Researcher: The target is a DUF4258 domain-containing protein from Cyanophyceae. Its site combines strands bearing aromatic and aliphatic side chains, a polar loop, and helices carrying positive charges. The binder is a nanobody, numbered sequentially rather than by an antibody scheme.

Target sequence: MEFEFSHHALEESKKRGIPLELVEAVLANPQQVFKQNEAITVYQSQVTFDNGKKYLIRIFMNTMVDPKKIVTLYRTSQIKRYWRVE

Starting nanobody: DVQLVESGGGLVQPGGSLRLSCAASGFTFSDYEMGWFRQAPGKEREFIGAISWFFGDTWYAYSEKGRFTISRDNSKNTLYLQMNSLRPEDTAVYYCAAGDPEGDFEKDVDYWGQGTLVTVSS

Folding the sequences together gives this model.
């Protein structure tokens, strides 16, 4: 998938301690993908970090531009809140 | 400095409606989960509901479902609480709150407002 980071997404990745290689790994094999709206697709996966704590990594991609653009991203312990159940 | 300033409180009749506003400054509003708490006289502060930072997904305390609606306008750095079908039991000081999305909002509030009083007369 061809994409680029927005300036904001790069700053958020650094601020929150989310390595870019982890972001790329989630995008390559996301556990869940869904459209939030016409422009934004969410890529998300549950990841256990070195402290043993599980977070949901959520990546917000603008798929209406070329190359696609990561608008923002974060991790959250609120997994039940955002995890999609079929 | 971070500031959360509530407004719109006041006296309202039972069955009435009221909209509270919370003006935010001193932080990047669009990066925070926002929510409302209230504290009635002699009681502990209780969670009302919250709204997610990026898409505005909302969630509410079970007891408030259906009467209260939370919204936000990131272009105005403003959080709203629409309260309908008000009851005397809703009389409380209402607080705006902001929290980092990484944490559990109900437990990990980073910033609090000063509160605005809502009185529902019997």
């Amino acid at each position: 998938m061809e994409f680029e980071f927005s300036h904001h997404a790069l700053e958020e990745s650094k601020k929150r301690g989310i390595p870019l290689e982890l972001v790329e790994a989630v995008l390559a094999n996301p556990q869940q993908v869904f459209k939030q709206n016409e422009a934004i697709t969410v890529y998300q996966s549950q990841v256990t970090f070195d402290n043993g704590k599980k977070y949901l990594i959520r990546i917000f991609m603008n798929t209406m531009v070329d190359p696609k653009k990561i608008v923002t991203l974060y991790r959250t312990s609120q997994i039940k809140r955002y995890w999609r159940v079929e | 400095d971070v500031q959360l300033v509530e407004s719109g409180g006041g006296l309202v009749q039972p069955g009435g409606s009221l909209r509270l506003s919370c003006a935010a400054s001193g932080f990047t509003f669009s990066d925070y989960e926002m929510g409302w708490f209230r504290q009635a006289p002699g009681k502990e502060r209780e969670f009302i509901g919250a709204i997610s930072w990026f898409f505005g997904d909302t969630w509410y305390a079970y007891s408030e479902k259906g009467r209260f609606t939370i919204s936000r306008d990131n272009s105005k750095n403003t959080l709203y609480l629409q309260m309908n079908s008000l009851r005397p039991e809703d009389t409380a000081v209402y607080y705006c709150a902001a929290g980092d999305p990484e944490g559990d909002f109900e437990k990990d509030v980073d910033y609090w407002g000063q509160g605005t009083l809502v009185t529902v007369s019997s």

Modeller: All structures and outcomes here are computed rather than measured, so real binding may differ. Every mutation is in the nanobody, and each variant is compared with the parent, the best design up to that point.

Researcher: In Asp31His+Pro101Asn, the original aspartate lies near the like-charged target Glu12. The proline rests on target Tyr74, its backbone hydrogen-bonding to Thr76 and Gln78. What happens to the bound state?

Modeller: It is predicted to be greatly destabilised. No reliable pose emerges. Losing proline's rigidity may loosen CDR3, but the mutations' effects cannot be separated.

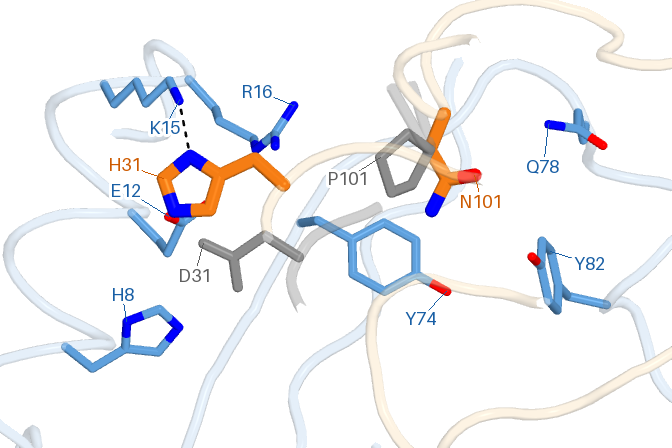
Asp31His+Pro101Asn near target Glu12, Tyr74 and Gln78, with old side chains gray, new ones orange and target residues blue. Dashes in these pictures mark polar contacts in a single prediction; a bond that most other predictions lack is treated as absent in the text.

Researcher: Binder Trp53 lies against target Phe60, Thr72 and Tyr74. Binder Glu102 forms salt bridges with target Arg16 and Arg75, plus backbone hydrogen bonds with Ser77. Does Trp53Met+Glu102Arg raise binding?

Modeller: No, predicted binding falls sharply. The nanobody has no dependable placement. Charge repulsion is plausible, though the methionine may also contribute.

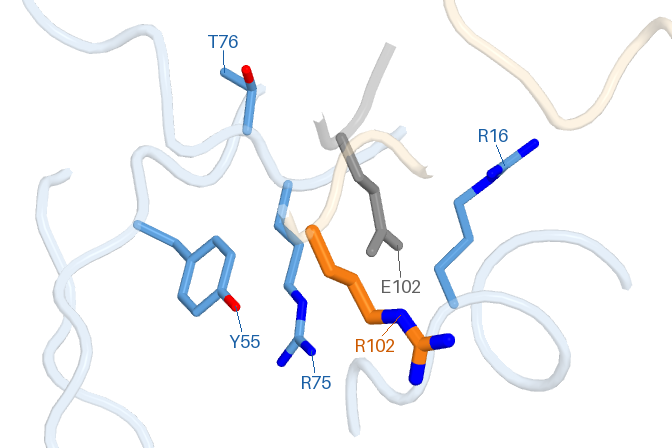
Glu102Arg beside target Arg16, Tyr55, Arg75 and Thr76.

Researcher: Trp53Phe changes only that CDR2 tryptophan on target Phe60, Thr72 and Tyr74. Stronger or weaker?

Modeller: Stronger in the prediction, and this becomes the parent. Phe53 keeps just target Tyr74. Binder Glu102 now leans on target Arg16 and binder Asp104 on target Gln78, while binder Glu33 and Gly103 lose their hydrogen bonds to that glutamine. The smaller ring may fit more easily.

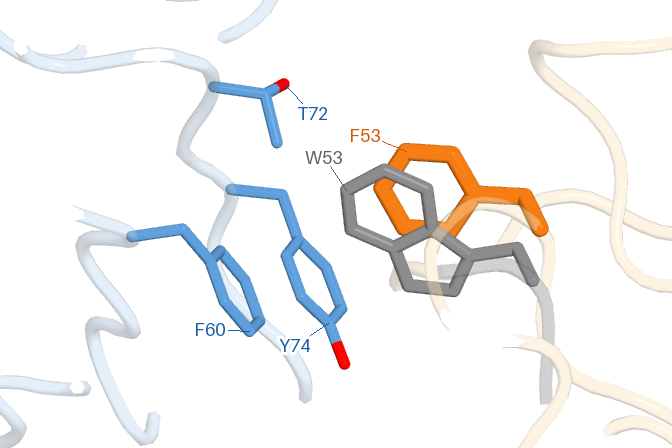
Trp53Phe with target Phe60, Thr72 and Tyr74.

Researcher: How does Glu102Gln, neutralising the partner of target Arg16 and Arg75, affect the bound state?

Modeller: The modelled complex is severely destabilised, with no trustworthy pose. Glutamine is nearly the same shape as glutamate, which suggests that the charge matters.

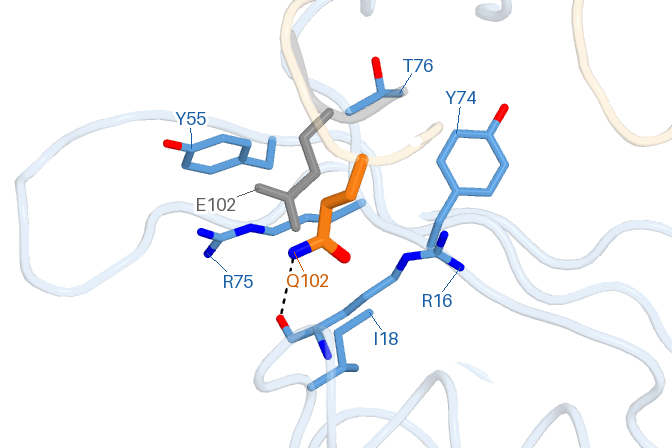
Glu102Gln among target Arg16, Tyr74 and Arg75.

Researcher: Does Glu102Asn, at the same arginine pair, raise binding?

Modeller: It doesn't; expected binding is far lower. The pose is unresolved, perhaps because asparagine lacks both the charge and the reach.

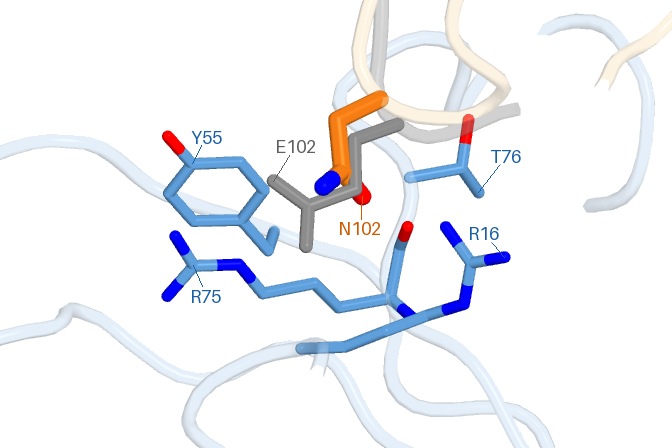
Glu102Asn near target Arg16, Arg75 and Thr76.

Researcher: Trp59Glu replaces a CDR2 ring lying against target Arg81. Is binding stronger or weaker?

Modeller: Much weaker, as computed, and no clear arrangement appears. An acid might seem a natural partner for arginine, but tryptophan's broad face probably offers packing and cation–π attraction that glutamate cannot replace.

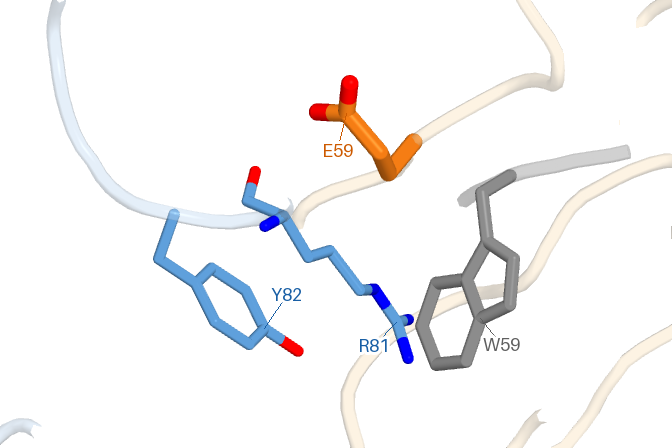
Trp59Glu beside target Arg81 and Tyr82.

Researcher: Glu102Arg alone reverses the charge paired with target Arg16 and Arg75. What is its impact on the bound state?

Modeller: Strong destabilisation is predicted, without a credible pose. This mutation is therefore damaging even without Trp53Met, presumably because it brings positive charges together.

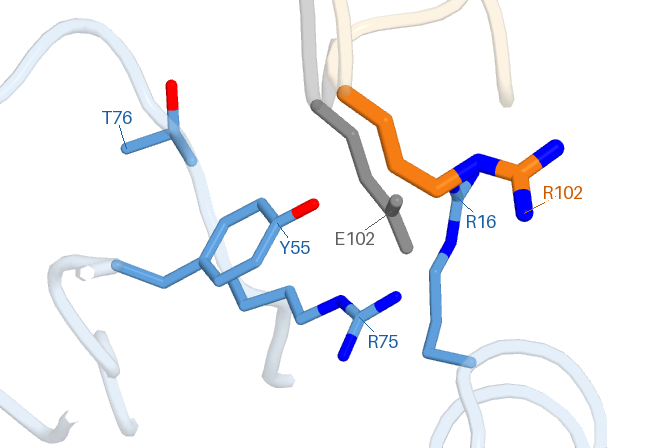
Glu102Arg laid onto the earlier design's pose, with target Arg16 and Arg75.

Researcher: Say whether Trp59Asp, replacing the ring on target Arg81, raises binding.

Modeller: It lowers predicted binding greatly, leaving the placement uncertain. Both acids fare poorly here, so the missing ring is a likelier cause than the acid's length.

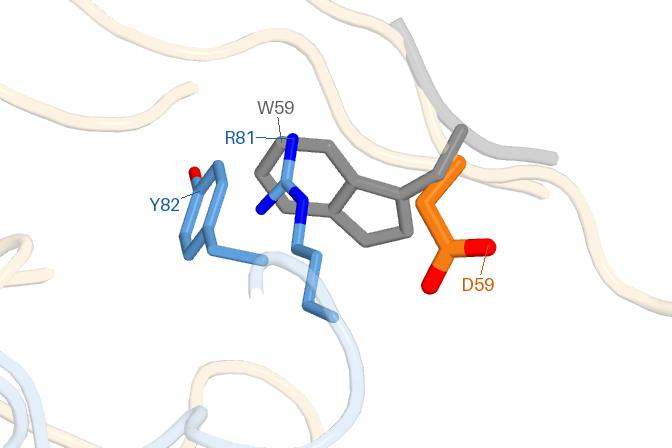
Trp59Asp with target Arg81 and Tyr82.

Researcher: Glu102Gln+Asp104Gln alters the glutamate bridging the target arginines and the aspartate touching target Gln78. Stronger or weaker?

Modeller: Far weaker, by prediction, with no settled geometry. Glu102Gln does that by itself, so this says little about position 104.

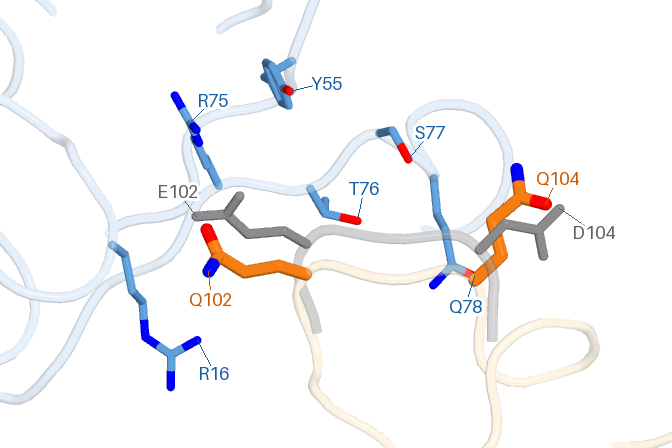
Glu102Gln+Asp104Gln near target Arg16, Arg75, Ser77 and Gln78.

Researcher: In the parent, Glu33 forms a salt bridge with target Arg81, and binder Ser52 only grazes target Tyr82. How does Glu33Asp+Ser52Asp affect the bound state?

Modeller: It is predicted to be stabilised, and both mutations carry forward. Asp33 hydrogen-bonds to target Gln78, and Asp52 to target Tyr82. The backbones of binder Pro101 and Gly103 also gain bonds to Gln78, and binder Phe55 reaches target Val42. Short carboxylates may suit this polar network, though neither mutation can be credited alone.

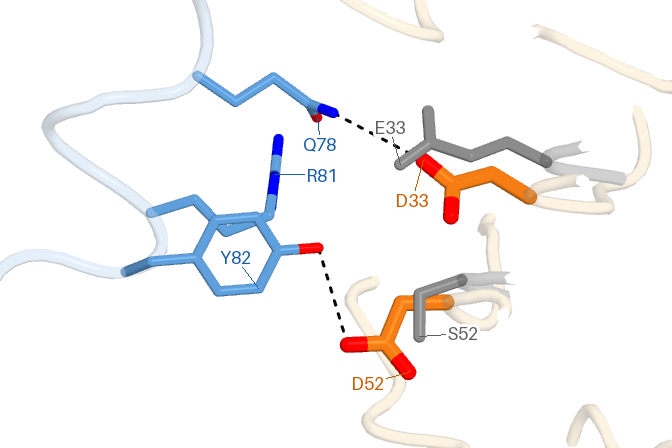
Glu33Asp+Ser52Asp with target Gln78, Arg81 and Tyr82.

Researcher: Phe55Gly removes the ring nestled against target Gln36, Ile40, Val42 and Phe60. Does binding rise?

Modeller: No, modelled binding falls. Gly55 makes no lasting contact, and binder Asp33, Asp52 and Pro101 lose hydrogen bonds. New packing elsewhere, including binder Asp57 on target Tyr82, apparently cannot make up for uncovering this largely hydrophobic patch.

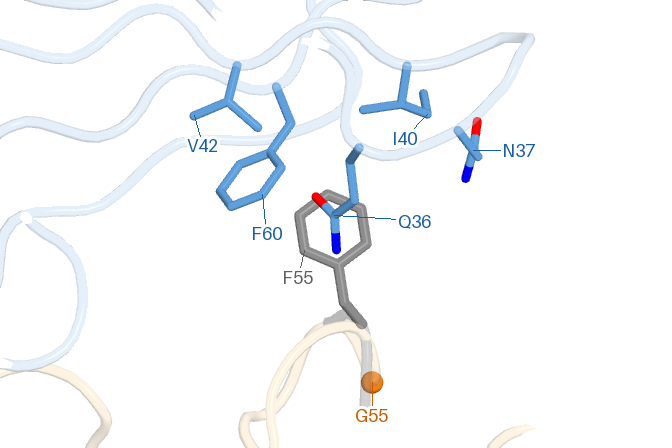
Phe55Gly beside target Gln36, Ile40, Val42 and Phe60.

Researcher: Phe53Leu+Pro101Ala changes residues that both touch target Tyr74, with the proline backbone also bonding to target Thr76 and Gln78. Stronger or weaker?

Modeller: Much weaker is the prediction. Yet the new residues keep those contacts, and only binder Phe55's contact with target Val42 goes. The contacts don't explain so large a drop, and neither mutation is isolated.

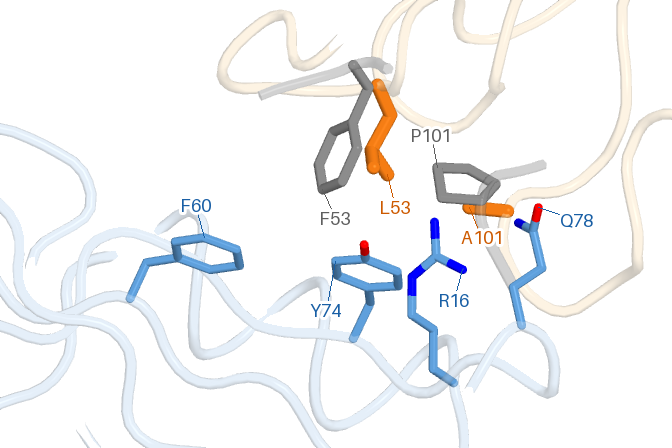
Phe53Leu+Pro101Ala among target Phe60, Tyr74 and Gln78.

Researcher: How would you characterise the bound state after Phe54Leu, where the old ring meets target Phe60, Val71 and Thr72?

Modeller: Stabilised, as modelled, making this the new parent. Leu54 keeps target Phe60 and Thr72 and trades Val71 for Tyr74. Binder Asp31 no longer sits close to target Glu12, although binder Asp100 loses its salt bridge to target Arg16, and binder Phe55 leaves target Val42. Branched leucine may seat the loop better on the strands.

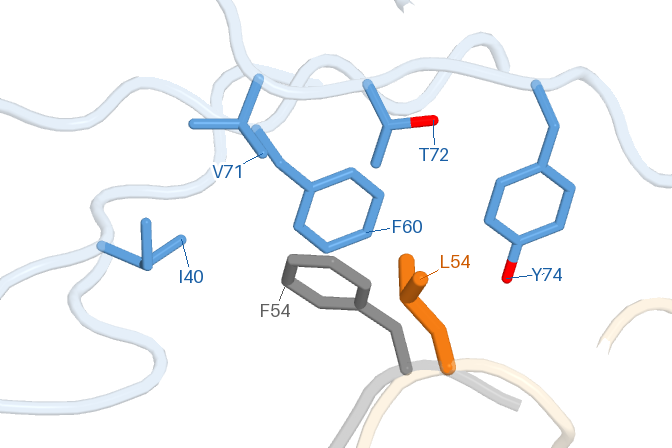
Phe54Leu with target Phe60, Val71, Thr72 and Tyr74.

Researcher: Binder Gly103 bonds through its backbone to target Gln78. Does Gly103Tyr raise binding?

Modeller: It doesn't; predicted binding is about level, so the parent stays. Tyr103 keeps that bond, while binder Asp104 loses a backbone hydrogen bond to target Ser77. The position seems to act through its main chain, with the ring adding little.

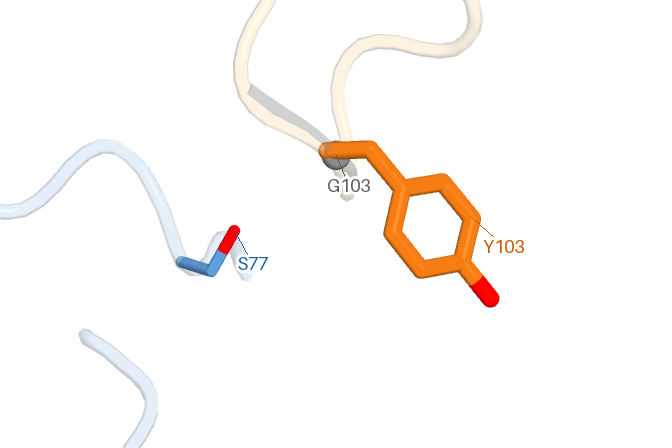
Gly103Tyr next to target Ser77.

Researcher: Glu102Leu puts a hydrocarbon side chain where glutamate lies along target Arg75 and pairs with it and Arg16. Stronger or weaker?

Modeller: Expected to be far weaker. No convincing complex forms, suggesting that nonpolar packing cannot stand in for the salt bridges.

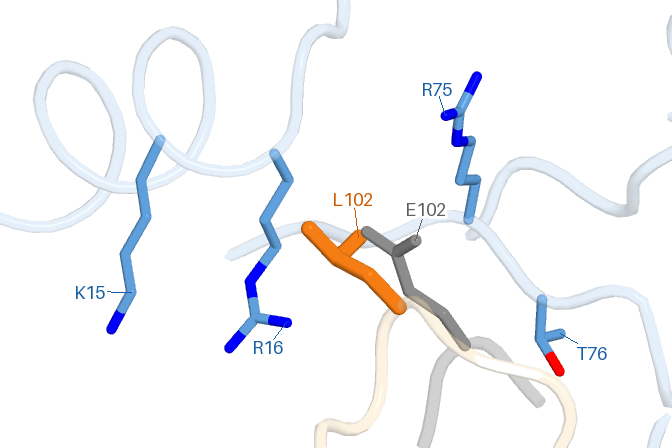
Glu102Leu near target Lys15, Arg16 and Arg75.

Researcher: Phe55Pro replaces the ring resting on target Gln36, Ile40 and Phe60. What does it do to the bound state?

Modeller: The computed complex is heavily destabilised. Pro55 touches only target Gln36, and binder Asp31 is again close to the like-charged target Glu12. Proline is probably too short to cover the hydrophobic patch, and it may also distort CDR2.

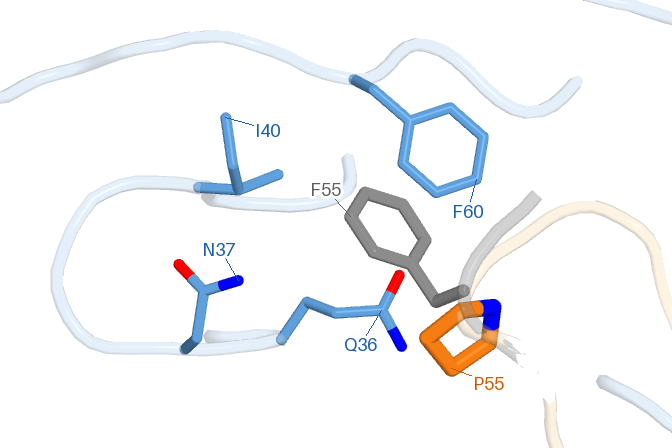
Phe55Pro beside target Gln36, Asn37, Ile40 and Phe60.

Researcher: Does Glu102Trp, replacing the glutamate paired with target Arg16 and Arg75, raise binding?

Modeller: No, predicted binding drops steeply, and the pose is doubtful. Although tryptophan seems to suit target Arg81, this arginine pair appears to need a negative charge.

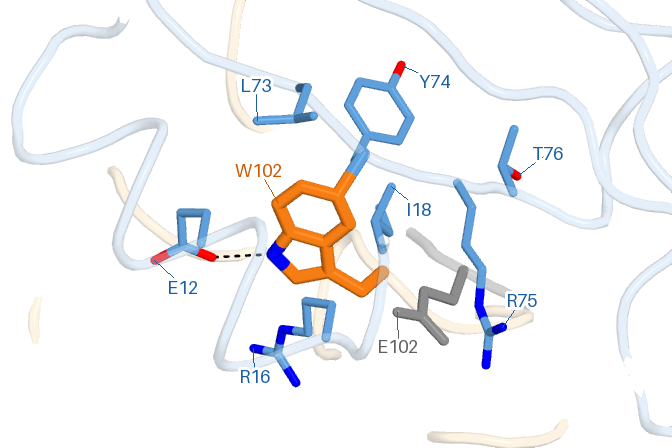
Glu102Trp among target Arg16, Tyr74, Arg75 and Thr76.

Researcher: Which design ranks best overall?

Modeller: The one carrying Glu33Asp+Ser52Asp+Trp53Phe+Phe54Leu. It is predicted to bind far better than the starting nanobody, with a confidently modelled interface that includes salt bridges from binder Asp31 to target Lys15 and from binder Glu106 to target Arg81.

Final nanobody: DVQLVESGGGLVQPGGSLRLSCAASGFTFSDYDMGWFRQAPGKEREFIGAIDFLFGDTWYAYSEKGRFTISRDNSKNTLYLQMNSLRPEDTAVYYCAAGDPEGDFEKDVDYWGQGTLVTVSS

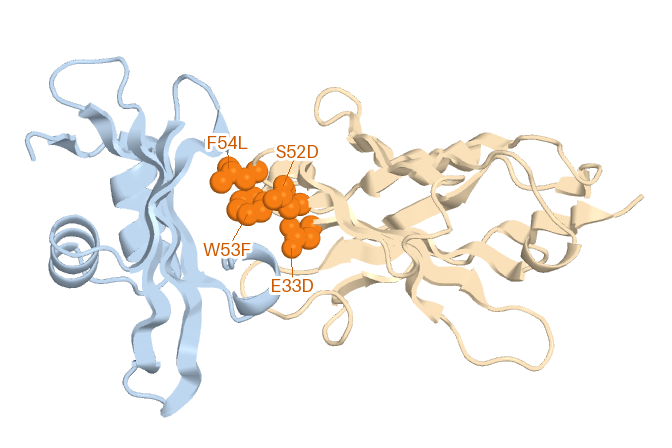
The whole final complex, target pale blue and binder pale orange, with the side chains that differ from the start as orange spheres.

Researcher: What does this target want from a binder?

Modeller: The predictions favour glutamate at binder position 102, pairing with target Arg16 and Arg75, and tryptophan at binder position 59, against target Arg81. Over the strands bearing target Ile40, Phe60 and Tyr74, they favour hydrophobic side chains of the right size in CDR2: phenylalanine over tryptophan at 53, leucine over phenylalanine at 54, and phenylalanine at 55. Aspartates at binder positions 33 and 52, taken together, suit target Gln78 and Tyr82. Binder Pro101 is worth keeping, although it is only ever changed alongside another residue, while position 103 accepts glycine or tyrosine.

In the binder, the predictions argue against neutral or positive side chains at 102, acids at 59, and glycine or proline at 55.